The target is 5-carboxymethyl-2-hydroxymuconate isomerase from Holophagaceae.

Target sequence: MPHTTLEYTPTIAEQPDFQAFWEQLHRFLSEDCPFHLKDIKSRAYRCDEFRMAGGARDLAFVHLTILVLEGRDEATLTKVGQGALDLLKAHFARSLETLQADLTVEVRGMRKDCYFKATSVKAP

Starting minibinder: QYAPYAARSYASLSPRQQRRYRRALQRQRAEARARGGPYGRAVLEALRQQEQRAQRELRQARRRRHH

Modelled complex:
Amino acid sequence: MPHTTLEYTPTIAEQPDFQAFWEQLHRFLSEDCPFHLKDIKSRAYRCDEFRMAGGARDLAFVHLTILVLEGRDEATLTKVGQGALDLLKAHFARSLETLQADLTVEVRGMRKDCYFKATSVKAP
Amino acid sequence: QYAPYAARSYASLSPRQQRRYRRALQRQRAEARARGGPYGRAVLEALRQQEQRAQRELRQARRRRHH
Repeated sequence: MPHTTLEYTPTIAEQPDFQAFWEQLHRFLSEDCPFHLKDIKSRAYRCDEFRMAGGARDLAFVHLTILVLEGRDEATLTKVGQGALDLLKAHFARSLETLQADLTVEVRGMRKDCYFKATSVKAP
Repeated sequence: QYAPYAARSYASLSPRQQRRYRRALQRQRAEARARGGPYGRAVLEALRQQEQRAQRELRQARRRRHH
């Protein structure tokens, strides 16, 4: 079940609209990739303590990890990674063009036997 | 306290930076159209939202100059 985690430096040029980004990411993952919308969970962490290269302060990164269950073929993983990167490029284009910024996506597989879930029986 | 890192409004960018930004969005738009399908449509929507945000930021900057 996809869990996405976005880690970013406060030096980015944007004030991110994470709800808009995640709406588009979750739609991509559920309509163009074989994941179910109800299972996708996303969060973001601002990295107030960070270092890039030799410590210059005009550097930025945004790193998106997408954790999925094992068993997906390589074409699916590539589509997930490239599509997510294209969405990052759109949402963080100002950083890309006005700073030295790195945008990265990592798609990780997890063992099904190591994933445990309980779901409430009645929706609130 | 929150660090003083501030978002960079489109209106505060230099003309050269604005031009680079617009060109970057245009290139991304062309790439998304070439891919097509629901994937291409999702990226085009994201790019439209970024363009709309830039326009709102220009309007906000113009209002502040008149107040």

All structures and binding effects here are computed, and only experiments could confirm them.

## Design 1: positions 17 and 42

The binder's glutamine 17, resting on the target's Thr98, changes to lysine, and alanine 42, grazing its Leu87, to leucine. Predicted affinity holds steady, and neither mutation is kept. Lys17 retains the contact and Leu42 reaches the target's Arg27 and Phe28, but weakened contacts along the binder's N-terminal loop may offset the gain.

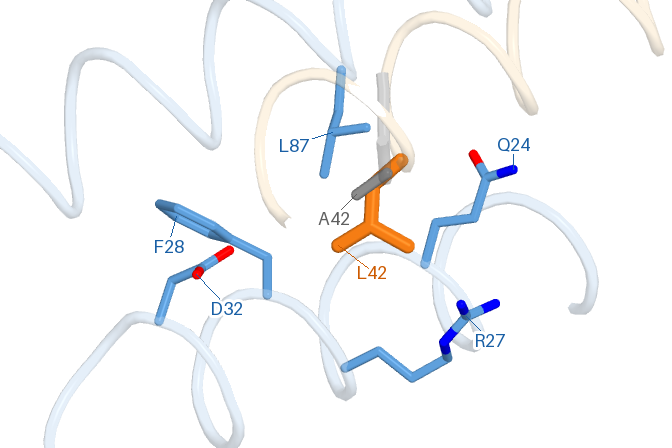
Alanine 42 to leucine near the target's Arg27, Phe28 and Leu87, with the old side chain gray, the new one orange and target residues blue. In every panel, a dashed line is a polar contact in that particular model; only those that persist from model to model count as bonds in the text.

## Design 2: positions 27 and 50

The binder's arginine 27, brushing the target's Glu97, becomes serine. Glutamine 50, which touches the target's Ala90 and hydrogen-bonds to His91, becomes alanine. The pair is predicted to diminish binding and is dropped. Both replacements lose steady contact, probably for lack of reach.

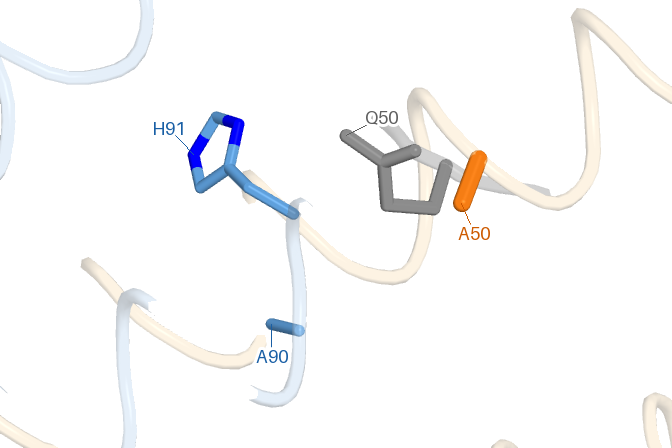
Glutamine 50 to alanine beside the target's Ala90 and His91.

## Design 3: positions 17 and 57

Glutamine 17, on the target's Thr98, changes to arginine, and glutamate 57, salt-bridged to its Arg94, to aspartate. Predicted affinity falls sharply, and no reliable complex emerges. Aspartate keeps the charge but may be too short for the bridge, though Arg17 could also be responsible.

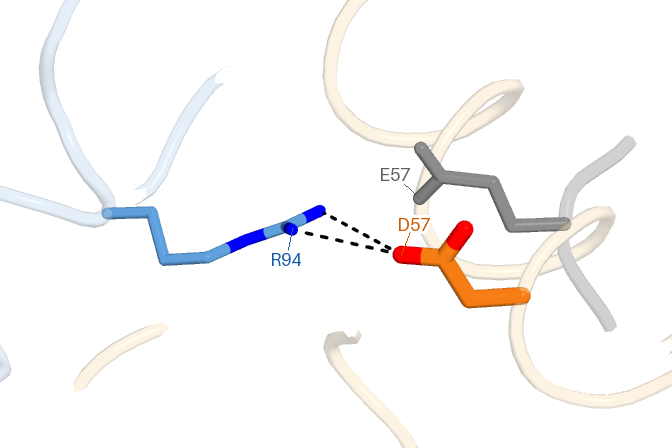
Glutamate 57 to aspartate near the target's Arg94.

## Design 4: positions 2 and 8

Tyrosine 2, which has no stable contact, becomes arginine. Arginine 8, lying against the target's Ala13 and Leu99 and hydrogen-bonding through its backbone to Ala13 and Arg94, becomes isoleucine. Predicted affinity rises, making this the best design so far. Arg2 stays free, while Ile8 leaves Leu99 but keeps both bonds. Its branched side chain may stiffen the loop, though the contacts offer no clear explanation.

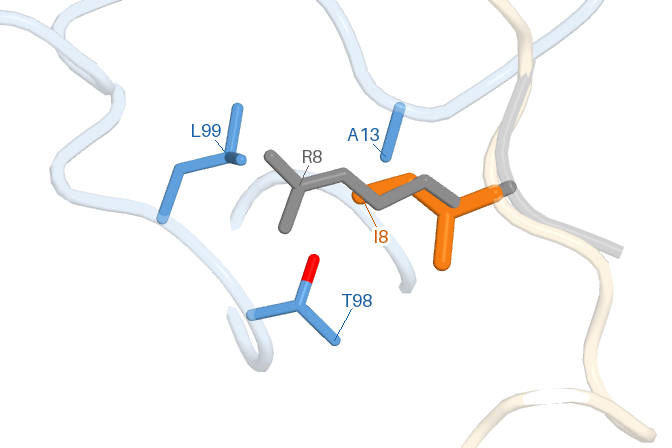
Arginine 8 to isoleucine beside the target's Ala13, Thr98 and Leu99.

## Design 5: positions 21 and 49

Tyrosine 21, covering the target's Ala93, Arg94 and Glu97, changes to aspartate, and glutamine 49, hydrogen-bonded to its Gln24, to glycine. This is predicted to diminish binding greatly, leaving the binder's placement uncertain. Aspartate removes a broad ring and puts negative charge near the target's Glu97, while glycine may loosen the binder's second helix.

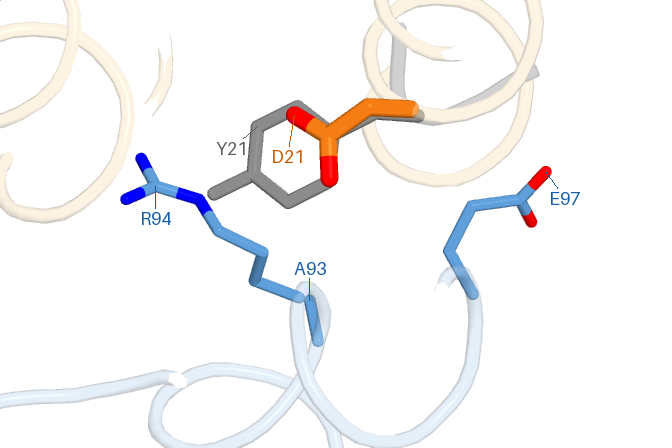
Tyrosine 21 to aspartate by the target's Ala93, Arg94 and Glu97.

## Design 6: positions 47 and 50

Leucine 47, against the target's Ala90, becomes valine, and glutamine 50, against its His91, becomes glutamate. Predicted affinity falls steeply. Both new residues merely skim the surface. Valine probably leaves a gap, and glutamate's charge may be costly to shield from water.

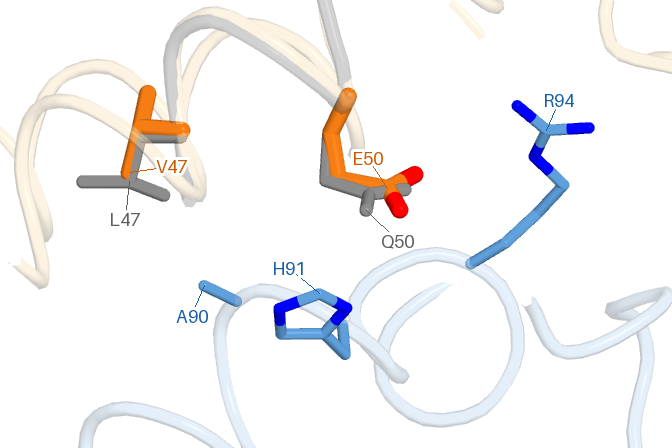
Leucine 47 to valine and glutamine 50 to glutamate, facing the target's Ala90, His91 and Arg94.

## Design 7: positions 38 and 54

Proline 38, touching the target's Asp32, changes to leucine, and alanine 54, just reaching its Arg94, to methionine. The pair is predicted to boost binding and joins the best design so far. Leu38 settles against the target's Glu31, while Met54 remains peripheral. Extra nonpolar packing may help, but the two effects cannot be separated.

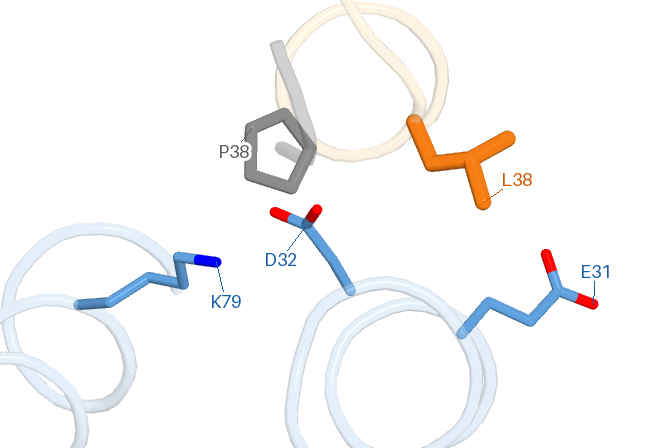
Proline 38 to leucine near the target's Glu31 and Asp32.

## Design 8: positions 5 and 50

Tyrosine 5, on the target's Pro10 and Thr11, becomes methionine. Glutamine 50, now only lightly touching its Ala90 and His91, becomes serine. A large fall in affinity is predicted. Met5 loses Thr11 and Ser50 loses His91, suggesting that the ring, the longer amide side chain or both provide useful coverage.

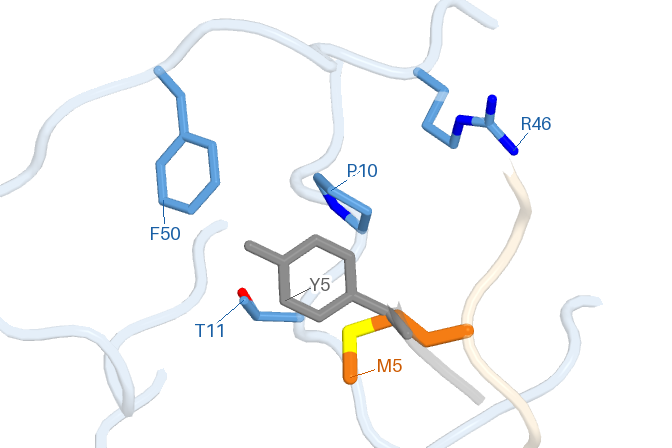
Tyrosine 5 to methionine beside the target's Pro10 and Thr11.

## Design 9: positions 46 and 57

Alanine 46, close to the target's Gln24, Leu87, Ala90 and His91, changes to glutamate, and glutamate 57, paired with its Arg94, to leucine. Predicted affinity falls heavily, with no dependable binding geometry. Glu46 may crowd a confined, partly nonpolar site, and leucine cannot form a salt bridge.

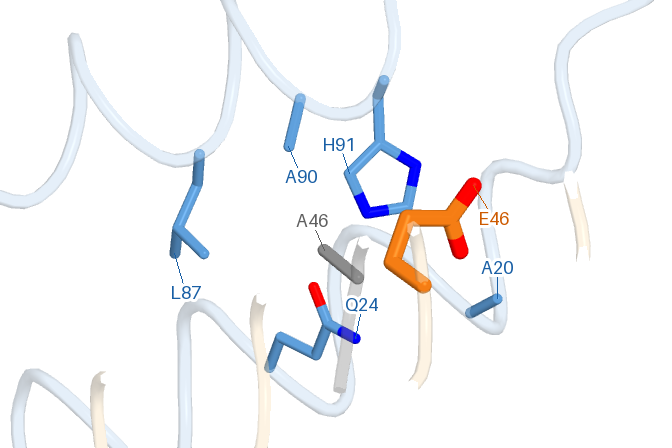
Alanine 46 to glutamate among the target's Gln24, Leu87, Ala90 and His91.

## Design 10: positions 21 and 43

Tyrosine 21, on the target's Ala93 and Arg94, again becomes aspartate, while valine 43, on its Asp86 and Leu87, becomes glutamate. The mutations are predicted to diminish binding severely, and the binder finds no convincing position. Besides the missing ring, repulsion between Glu43 and the target's Asp86 is a plausible cause.

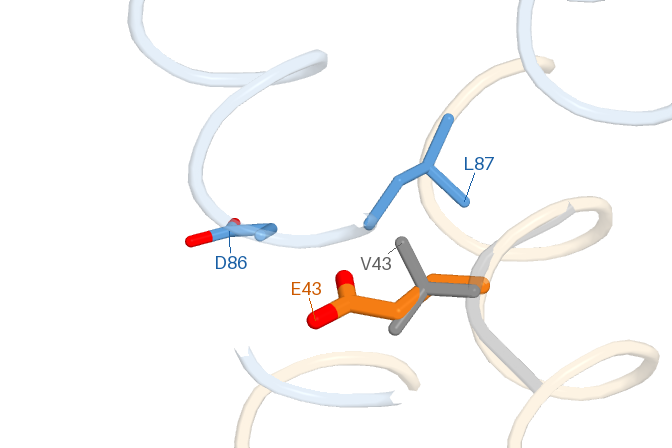
Valine 43 to glutamate, laid onto the earlier design's pose beside the target's Asp86 and Leu87.

## Design 11: positions 17 and 43

Glutamine 17, now at the edge of the target's Thr98, changes to valine, and valine 43, on its Asp86 and Leu87, to alanine. Predicted affinity falls markedly. Val17 is similarly marginal, but Ala43 no longer reaches Leu87, so lost hydrophobic packing may contribute.

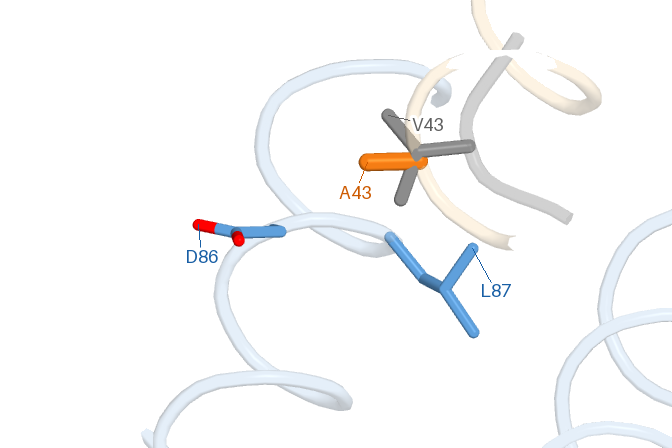
Valine 43 to alanine by the target's Asp86 and Leu87.

## Design 12: positions 9 and 21

Serine 9, grazing the target's Arg94, becomes leucine, and tyrosine 21, against its Ala93 and Arg94, becomes phenylalanine. The pair is predicted to diminish binding substantially. Both positions keep their contacts, which leaves the result unexplained, although each loses a hydroxyl group.

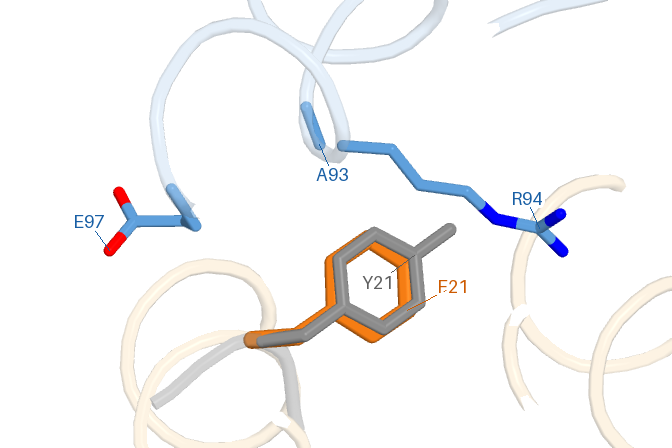
Tyrosine 21 to phenylalanine near the target's Ala93, Arg94 and Glu97.

## Design 13: positions 39 and 42

Tyrosine 39 changes to leucine, as does alanine 42. The tyrosine touches the target's Phe28, Gln82 and Gly83 and hydrogen-bonds to Asp86 and the Gln82 backbone, while the alanine brushes its Gln24 and Leu87. Predicted affinity rises, and both mutations enter the best design so far.

Leu39 fits against the target's Phe28, Gly83 and Leu87, and its backbone bonds to Asp32. Leu42 covers the target's Gln24, Arg27 and Phe28. Hydrophobic packing apparently outweighs the lost polar bonds. Leu42 brought no net gain in design 1, so its value may depend on the accompanying mutations.

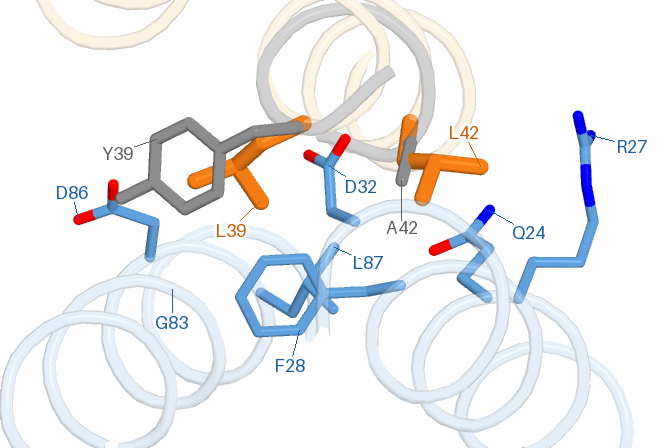
Tyrosine 39 and alanine 42 to leucine, around the target's Gln24, Arg27, Phe28, Gly83 and Leu87.

## Design 14: positions 28 and 53

Glutamine 28, hydrogen-bonded to the backbone of the target's Lys89 and Ala90, becomes leucine. Arginine 53, near the like-charged target Arg94, becomes glutamine. Predicted affinity is essentially unchanged, and neither is retained. Leu28 lies against Lys89 without the bonds, and Gln53 makes no lasting contact. Relieved repulsion and a restored bridge from the binder's Glu31 to the target's Lys89 may compensate.

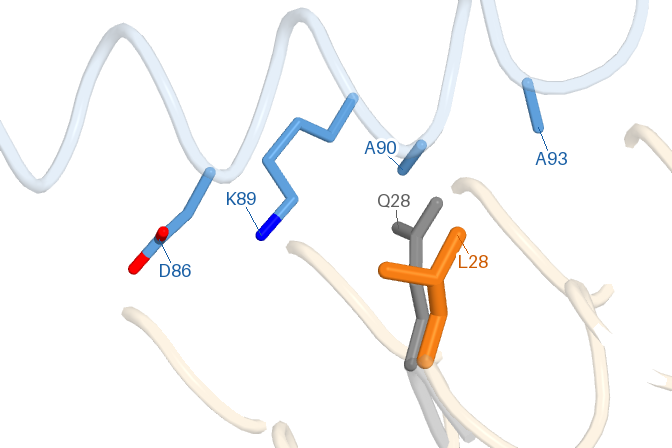
Glutamine 28 to leucine beside the target's Lys89 and Ala90.

## Design 15: positions 20 and 57

Arginine 20, bonded to the backbone of the target's Glu97, changes to methionine, and glutamate 57, bridging to its Arg94, to lysine. Predicted affinity falls sharply. Met20 only grazes Glu97, and Lys57 disengages, plausibly repelled by Arg94. Every replacement of Glu57 accompanies a large predicted loss, though always with a second mutation.

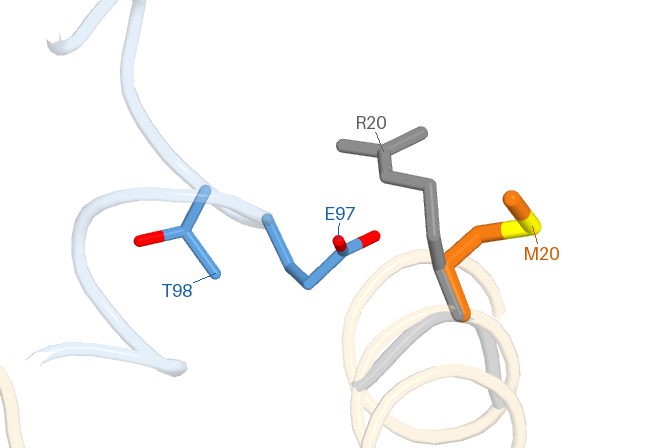
Arginine 20 to methionine near the target's Glu97 and Thr98.

## Design 16: positions 38 and 53

Leucine 38, spanning the target's Arg27, Glu31 and Asp32, becomes valine, and arginine 53, near its Arg94, again becomes glutamine. Binding is predicted to stay about level, so neither is adopted. Val38 loses Arg27 and Gln53 lacks a steady partner, but the binder's Glu45 and Gln49 regain polar bonds to the target's Arg27 and Gln24, perhaps balancing the loss.

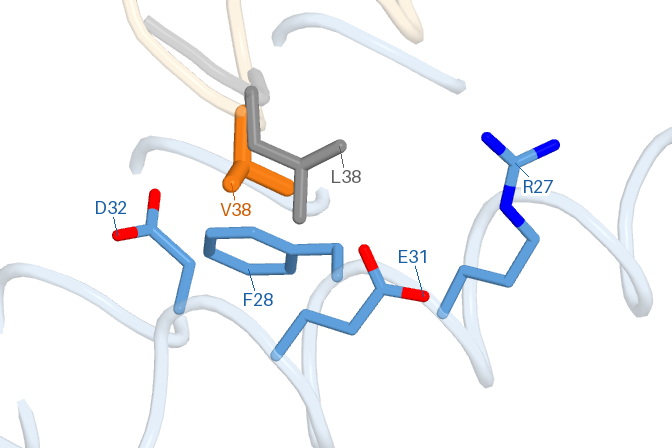
Leucine 38 to valine by the target's Arg27, Glu31 and Asp32.

## What the target favors

Design 13 is the best overall, with a confidently modelled interface and predicted affinity far above the start. It carries Arg2, Ile8, Leu38, Leu39, Leu42 and Met54.

Final sequence: QRAPYAAISYASLSPRQQRRYRRALQRQRAEARARGGLLGRLVLEALRQQEQRMQRELRQARRRRHH

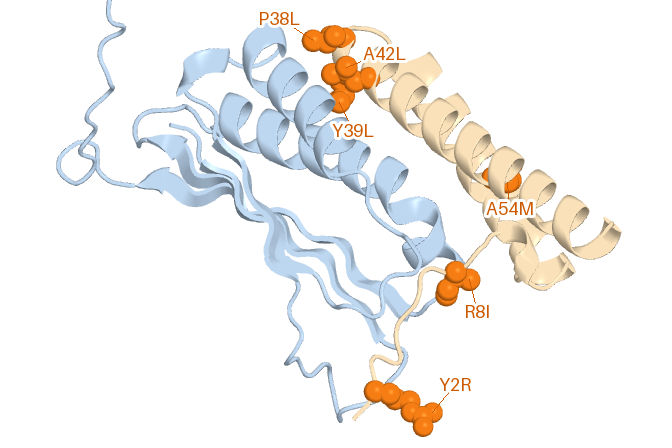
The final complex, with the target pale blue, the binder pale orange and mutated side chains as orange spheres.

The predictions favor nonpolar side chains along the binder's second helix: leucines at 39 and 42 around the target's Phe28, leucine or valine at 38, Val43 by the target's Asp86 and Leu87, Leu47 on its Ala90, and a small Ala46 by its His91. Elsewhere they favor Tyr5 on the target's Pro10 and Thr11, backbone bonding from Ile8 to its Ala13, and Tyr21 over its Ala93 and Arg94. The polar residues to keep are Glu57 facing the target's Arg94, Arg20 reaching its Glu97 backbone, and Gln50 near its His91. Binder positions 28 and 53 appear more tolerant.

Because mutations come in pairs, individual assignments remain inferences. The predictions argue against acidic residues at binder positions 21, 43, 46 and 50, against shortening 43, 47 or 50, and against changing the length or charge of Glu57.